Nanobody mutations against a Clostridium DUF3168 domain-containing protein

Target, a DUF3168 domain-containing protein from Clostridium: MQDNTEIFTILNAIASTEYQYPQSLVTASTNGQGVPADFFPVISYFDSNHNAMQYQDGKSIIEDIEYTVDVWERANPNTGELISIYSNVDKALRDNGYRRITFANLYETVTQINHYSMRYKKAFEET

Starting nanobody: QVQLQESGGGLVQPGGSLRLSCAASGTANLKYGAGWYRQAPGKERELVASINYNGYTKYAESVEGRFTISRDNVKNTLYLQMNSLKPEDTAMYYCRDYFTRSWGQGTQVTVSS

In silico complex, binder last:
Amino acid sequence: MQDNTEIFTILNAIASTEYQYPQSLVTASTNGQGVPADFFPVISYFDSNHNAMQYQDGKSIIEDIEYTVDVWERANPNTGELISIYSNVDKALRDNGYRRITFANLYETVTQINHYSMRYKKAFEET
Amino acid sequence: QVQLQESGGGLVQPGGSLRLSCAASGTANLKYGAGWYRQAPGKERELVASINYNGYTKYAESVEGRFTISRDNVKNTLYLQMNSLKPEDTAMYYCRDYFTRSWGQGTQVTVSS
């Protein structure tokens, strides 16, 4: 059974734990103005689908796991600085065998937040 | 108001154990992520252990295998179980709530023979 230890390790090297949040919390926070000035960039990830079991020699099961990865970026309202990590996230995942399925560059005009929504698949062998 | 209250520090002999607690109240919500940090005199504050919203943990290399971070989301409380303590673990230990970016007041841990 595959857990999320690998993707956590990859992403934690780019965005340490204090910048990792569930998607629902980020959405709720971006609708309000109560977040700290240094809240962004933030990242959310989860395994959104477990697809297509394949057998090799009848003894192994290959599980193709889909991941939804979101990155939100906004300029610091006090300093004007924008820290951008989405391309590093994408490269780190692709370099580690995560195949990118979709990439959406969303801009939230009301909150002025850059929202990068990405989906990846990776096959894992389970026994 | 955000309030983080650490406890469980103290004086202990090398090889001993301590369990730190951090009770969160107000707008703090440790289920979204939290961490333990420490600062020895004359040194910068460093991460000891963190836990993200999915429950995945990261440890400083110097404490991995000896320390365990955990939390109780019902009690809104963060813990650090510290085993096999060494003199170099002597520091002020701080809790941080990642949801509010808030710090606790700290609890002193002293490991001496």

Every structure and binding effect described here was computed, not measured.

1. The first mutant had proline in place of Ile51, a CDR2 residue that only grazed target Thr17. It ranked worse than the starting design, which stayed as the reference. No reliable binding pose emerged. Proline restricts the backbone and lacks an amide hydrogen, so it may have distorted this stretch of CDR2.

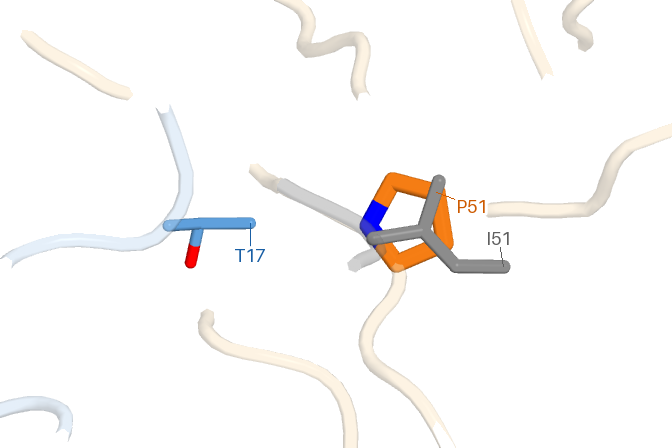
Proline in place of Ile51, overlaid on the reference pose near target Thr17, with the old side chain gray, the new one orange and target residues blue. Here and below, any dashes link polar atoms that lie close in one sampled model; the text counts only contacts that most of the models share.

2. Asparagine was put in place of Lys58, a CDR2 residue in marginal contact with target Phe8 and Asn12. Predicted binding was essentially unchanged, and the mutation was not kept. The asparagine rested against target Phe8, while binder Tyr37 gained a hydrogen bond and binder Arg96 a salt bridge, both to target Glu18. These added contacts brought no evident advantage.

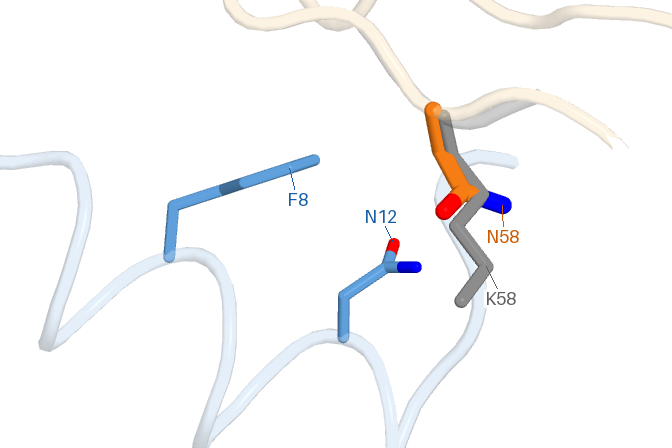
Asparagine in place of Lys58, with target Phe8 and Asn12.

3. In CDR3, arginine went in place of Tyr98, which lay against target Thr17 and Glu18 and hydrogen-bonded through its backbone to target Tyr21. The predicted loss was large. The mutant could not be placed on the target with confidence; a flexible, charged chain was probably a poor substitute for the flat ring.

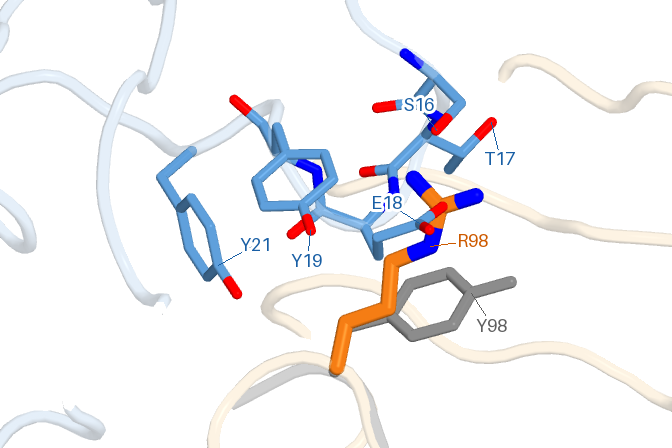
Arginine in place of Tyr98, overlaid on the reference pose near target Thr17, Glu18 and Tyr21.

4. Phenylalanine in place of Tyr98 removed the hydroxyl from the ring lying against target Thr17 and Glu18. The mutant ranked about level with the reference and was set aside. Both contacts and the backbone hydrogen bond to target Tyr21 survived, and binder Phe99 gained contact with target Tyr21 and Phe39. The hydroxyl appeared dispensable.

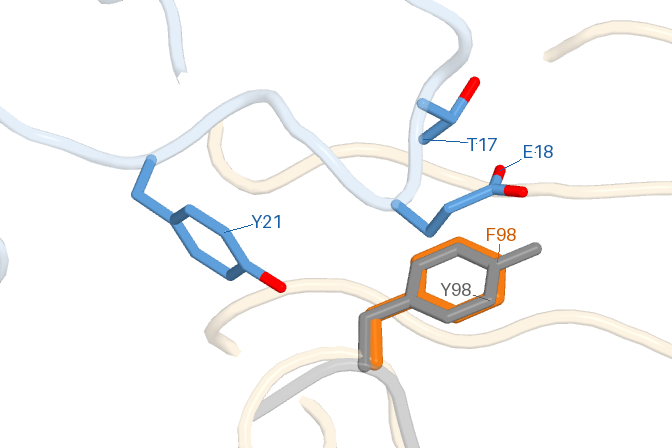
Phenylalanine in place of Tyr98, with target Thr17, Glu18 and Tyr21.

5. This mutant carried aspartate in place of Thr57, a CDR2 residue that just brushed target Phe8. Predicted binding hardly moved, and the reference stood. Aspartate was equally remote from that ring, suggesting that the position was too peripheral for a negative charge to matter.

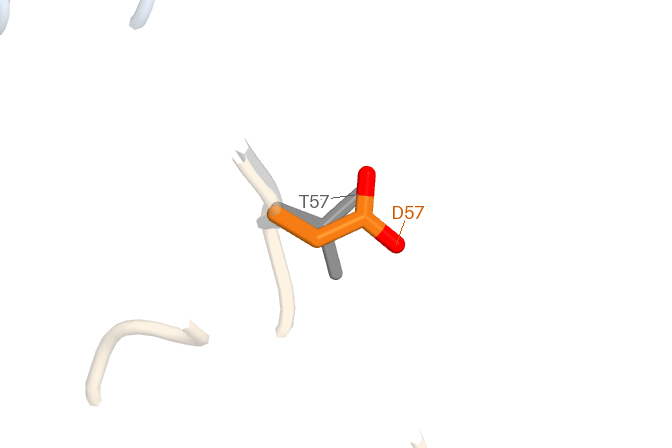
Aspartate in place of Thr57, with no target residue near enough to draw.

6. Threonine was tried in place of Asn54, which sat in CDR2 in faint contact with target Tyr45. There was no clear predicted gain or loss, so asparagine stayed. Threonine touched the tyrosine just as lightly, and one small polar residue seemed to serve as well as another.

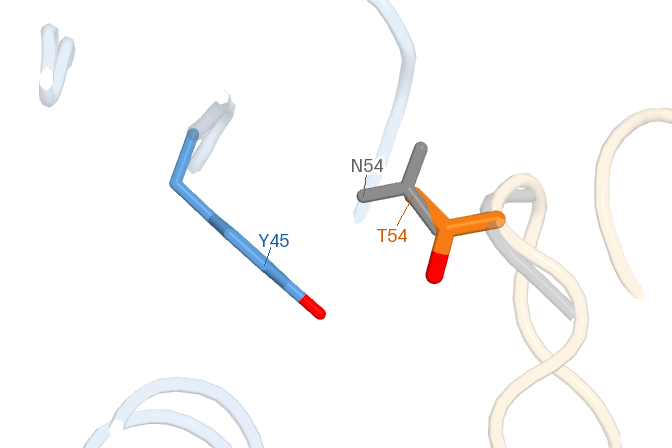
Threonine in place of Asn54, with target Tyr45.

7. Histidine in place of Tyr98 offered a smaller, more polar ring where tyrosine had met target Thr17 and Glu18. Predicted binding was about the same, and tyrosine was retained. Histidine preserved that packing and the backbone hydrogen bond to target Tyr21, while binder Phe99 picked up target Tyr21 and Phe39. A flat ring seemed to matter more than its polarity.

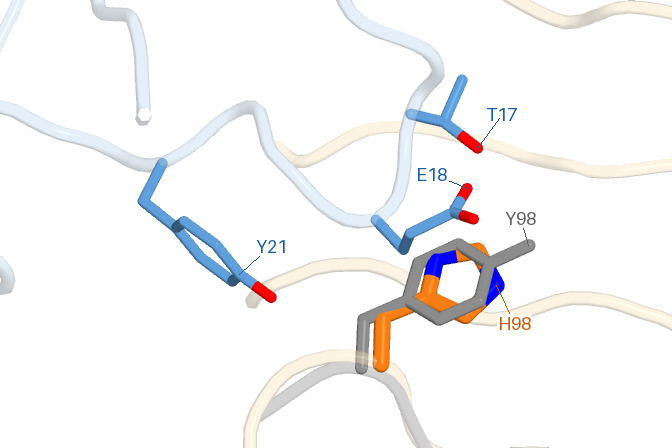
Histidine in place of Tyr98, with target Thr17, Glu18 and Tyr21.

8. Arginine was introduced in place of Asn54, at the edge of contact with target Tyr45. The mutant ranked worse and was dropped. Its pose was uncertain, but since threonine had been tolerated, the length or positive charge of arginine was the likely difficulty.

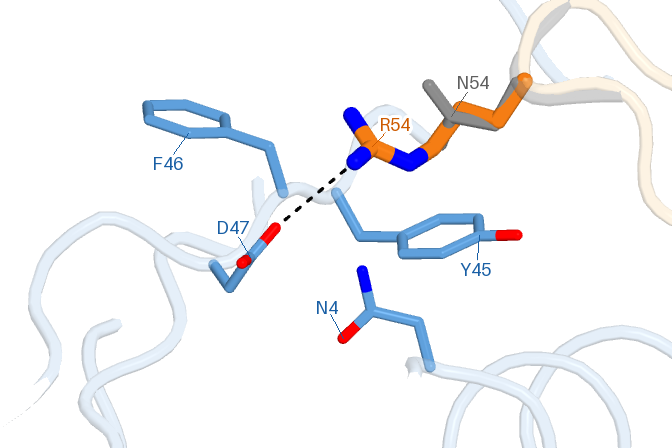
Arginine in place of Asn54, with target Asn4, Tyr45, Phe46 and Asp47.

9. The next mutation was arginine in place of Tyr53. This CDR2 tyrosine lay along target Gln20, Tyr21 and Pro22 and hydrogen-bonded to the backbone of target Tyr45. Predicted binding was greatly reduced, and no dependable pose was found. Arginine presumably could not reproduce the combination of broad ring packing and a precisely held hydroxyl.

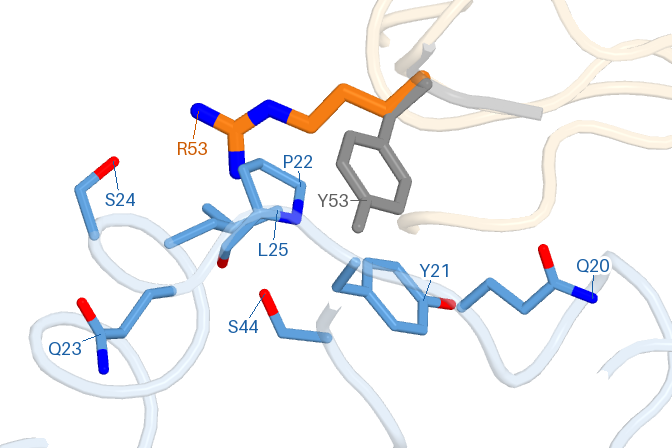
Arginine in place of Tyr53, overlaid on the reference pose near target Gln20, Tyr21, Pro22 and Ser44.

10. Histidine went in place of Tyr56, a CDR2 residue that touched target Asn4, Thr5 and Phe8 and hydrogen-bonded to the Asn4 backbone. The mutant ranked far better and became the reference. Histidine packed against target Asn4, Phe8 and Tyr45, with hydrogen bonds to Tyr45 and the backbone of target Asp3. Binder Asn54 also settled against target Tyr45, and binder Arg101 gained a hydrogen bond to the backbone of target Asp38. The compact ring, whose nitrogens can donate and accept hydrogen bonds, probably suited this partly polar site better.

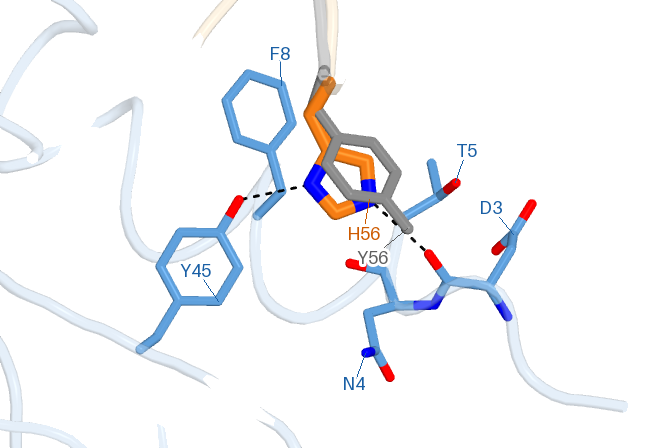
Histidine in place of Tyr56, with target Asp3, Asn4, Thr5, Phe8 and Tyr45.

11. On the new reference, isoleucine was put in place of Tyr98, whose ring covered target Thr17 and Glu18. A large predicted loss followed. Isoleucine touched target Glu18 and Tyr21 and kept the backbone hydrogen bond, but no longer packed against Thr17; binder Arg101 also lost its packing with target Phe39. Given the tolerance for phenylalanine and histidine, a branched aliphatic chain probably had an unsuitable shape.

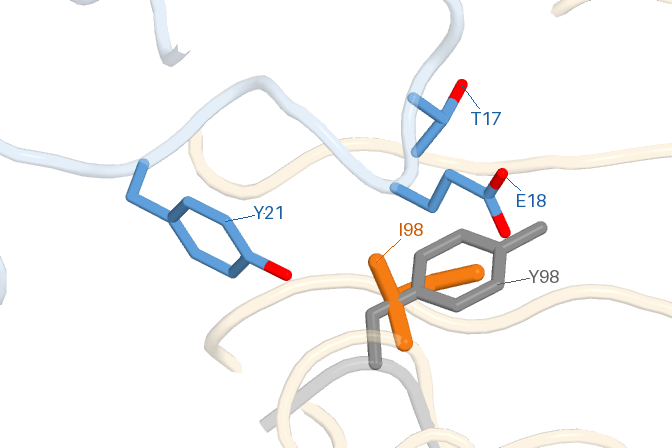
Isoleucine in place of Tyr98, with target Thr17, Glu18 and Tyr21.

12. This mutant had tryptophan in place of Phe99, a CDR3 residue that leaned on target Leu25. Predicted binding improved, and the mutation joined His56 in the reference. Tryptophan reached target Tyr21, Leu25, Ser29 and Phe39, and binder Tyr98 gained packing against Tyr21. Binder Arg101 now touched target Pro36, but gave up its packing with target Phe39 and its hydrogen bonds to the Asp38 and Phe39 backbones. Wider coverage of this largely hydrophobic patch apparently outweighed those losses.

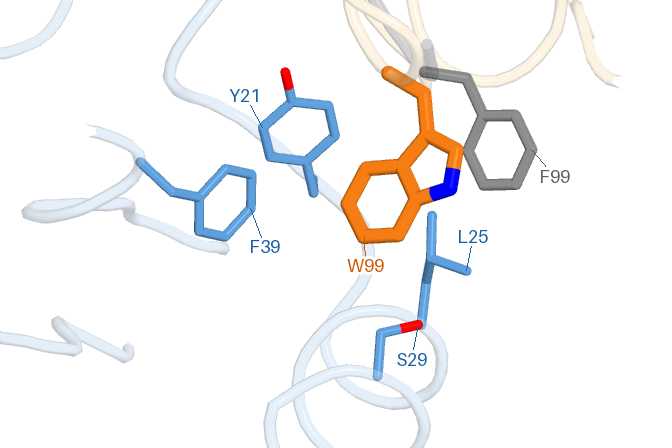
Tryptophan in place of Phe99, with target Tyr21, Leu25, Ser29 and Phe39.

13. Leucine was tried in place of Tyr53, which in this reference lay along target Gln20, Tyr21 and Pro22 and hydrogen-bonded to target Ser44 and the Tyr45 backbone. The mutant ranked far worse and had no trustworthy pose. Taken with the arginine result, this suggested that the site depended on tyrosine's ring, its hydroxyl or both.

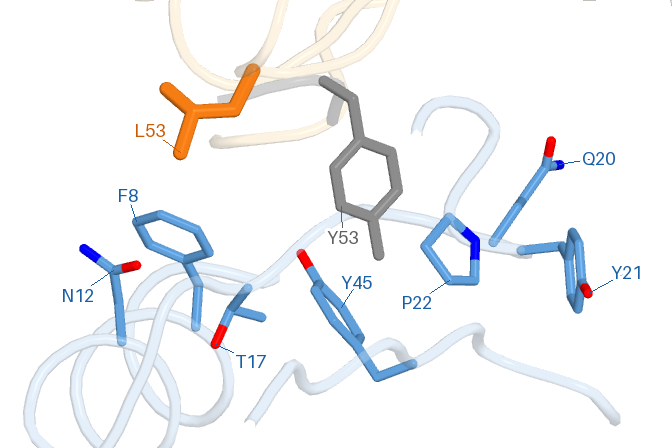
Leucine in place of Tyr53, with target residues including Gln20, Tyr21, Pro22 and Tyr45.

14. Methionine went in place of Asn52, a CDR2 residue that sat against target Phe8 and hydrogen-bonded to target Gln20 and Tyr45. Predicted binding was sharply reduced. The complex could not be modelled with confidence, possibly because methionine is longer and cannot replace the amide's hydrogen bonds.

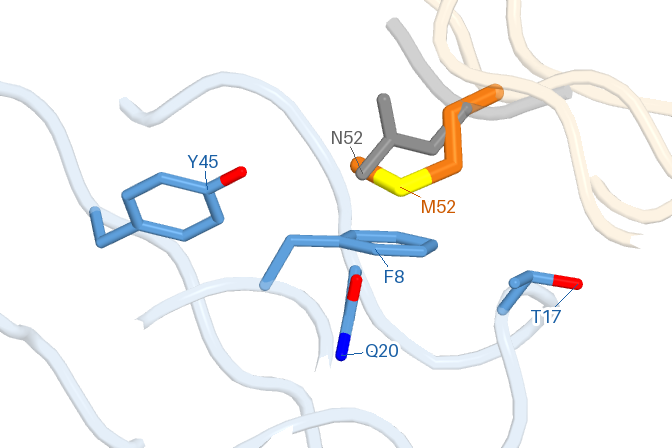
Methionine in place of Asn52, with target Phe8, Thr17, Gln20 and Tyr45.

15. Leucine in place of Asn52 exchanged the amide bonded to target Gln20 and Tyr45 for a nonpolar group of similar shape. The result was a large predicted loss, with no reliable pose. Because leucine is close to asparagine in size, the missing hydrogen bonds were a likelier explanation than bulk for both mutants at this position.

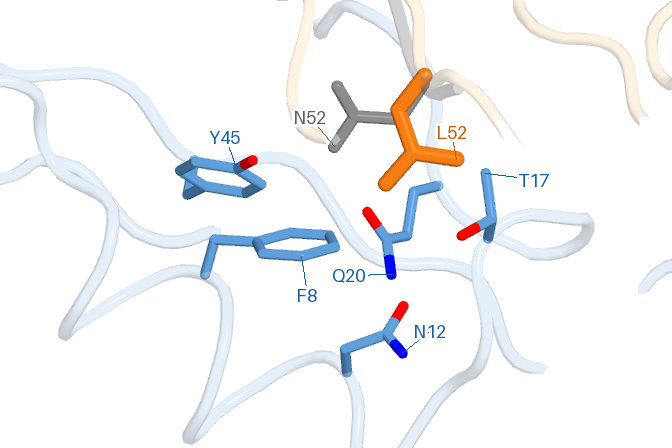
Leucine in place of Asn52, overlaid on the reference pose near target Phe8, Gln20 and Tyr45.

16. Isoleucine was introduced in place of Thr57, which scarcely reached target Phe8. Predicted binding was effectively unchanged, and threonine was kept. Isoleucine made the same glancing contact. With both charged and hydrophobic replacements tolerated, this side chain probably contributed little to the interface.

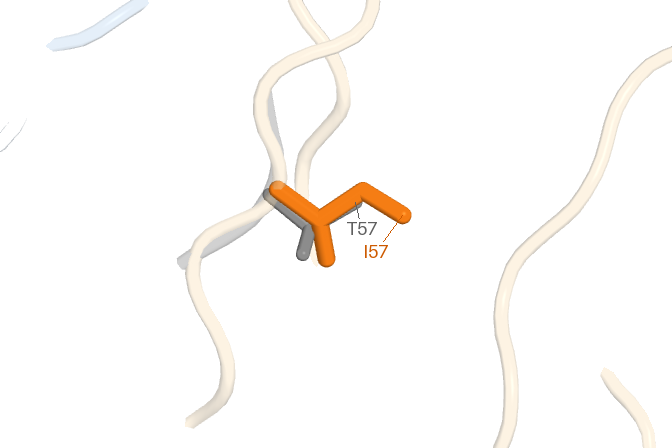
Isoleucine in place of Thr57, with no target residue near enough to draw.

17. The next mutant carried leucine in place of His56, which packed against target Asn4, Phe8 and Tyr45 and hydrogen-bonded to Tyr45 and the Asp3 backbone. It ranked far worse than the reference. Leucine still touched Asn4 and Phe8 but lost the hydrogen bonds and the Tyr45 contact. Packing also disappeared between binder Asn54 and target Tyr45, and between binder Tyr98 and target Tyr21. New contacts from binder Lys58 to target Phe8, and from binder Arg101 to target Tyr19 and Tyr21, did not compensate, which pointed to the value of histidine's polar ring.

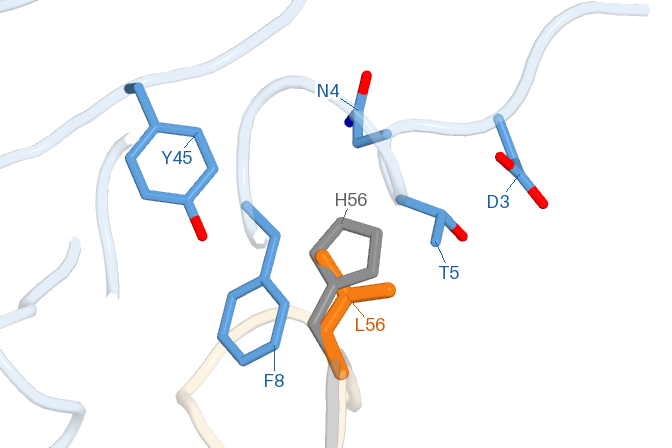
Leucine in place of His56, with target Asp3, Asn4, Thr5, Phe8 and Tyr45.

18. Tyrosine was put in place of Asn54, which by now rested against target Tyr45 and hydrogen-bonded to its backbone. Predicted binding was much reduced, and the pose was uncertain. As with arginine here, a large side chain may have crowded a space better suited to asparagine or threonine.

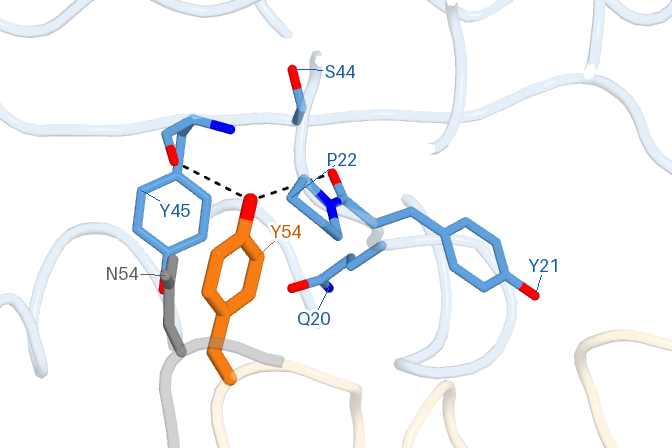
Tyrosine in place of Asn54, with target Gln20, Tyr21, Pro22, Ser44 and Tyr45.

19. Alanine in place of Lys58 removed a long, charged chain that only skimmed target Phe8 and Asn12. The mutant ranked better and became the reference. Alanine packed against Phe8, but asparagine had done so in the starting background without a predicted gain, so that contact alone did not explain the result. A small nonpolar group may have been easier to accommodate beside the ring.

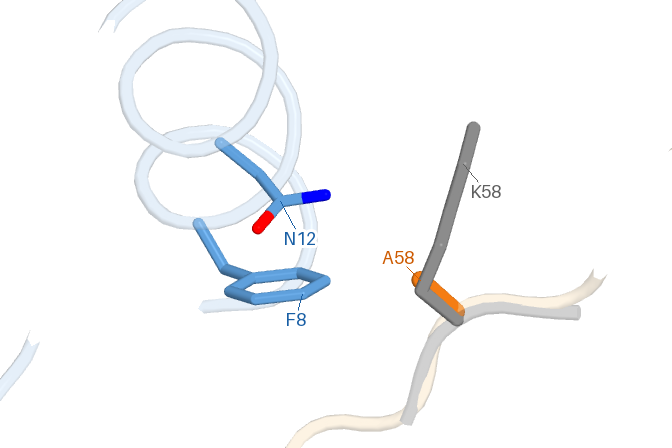
Alanine in place of Lys58, with target Phe8 and Asn12.

The best design combined histidine in place of Tyr56, alanine in place of Lys58 and tryptophan in place of Phe99. It ranked far better than the starting nanobody, and its interface was predicted with confidence.

Final nanobody: QVQLQESGGGLVQPGGSLRLSCAASGTANLKYGAGWYRQAPGKERELVASINYNGHTAYAESVEGRFTISRDNVKNTLYLQMNSLKPEDTAMYYCRDYWTRSWGQGTQVTVSS

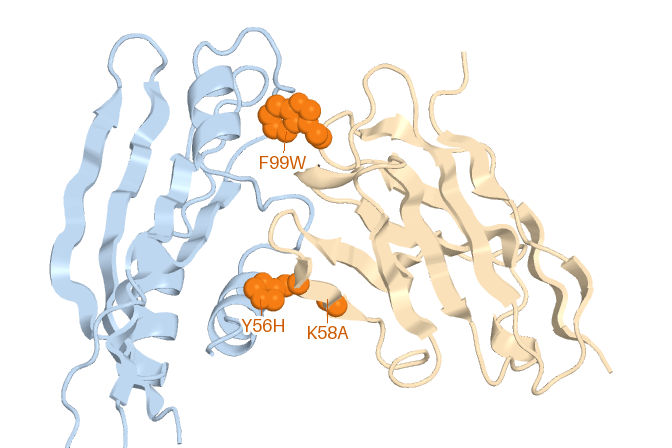
The whole final complex, with the target pale blue, the binder pale orange and the side chains of binder His56, Ala58 and Trp99 as orange spheres.

The predictions favored a binder whose CDR2 met the surface around target Phe8, Gln20 and Tyr45 with both packing and hydrogen bonds. That meant a small amide at binder position 52, tyrosine at 53, a small polar residue at 54 and histidine at 56. Alanine was preferred at 58, while 57 was indifferent to the replacements tried.

In CDR3, they favored an aromatic ring at 98 over target Thr17 and Glu18, and tryptophan at 99 across target Tyr21, Leu25, Ser29 and Phe39. Other binder residues completed the interface but were never varied: Tyr32 against target Pro22 and Leu25, Ser50 hydrogen-bonded to target Thr17, and Arg101 in a salt bridge with target Asp38.

The binder changes to avoid, by these predictions, were proline at 51, aliphatic side chains at 52, 53, 56 or 98, arginine at 53 or 98, and bulky residues at 54.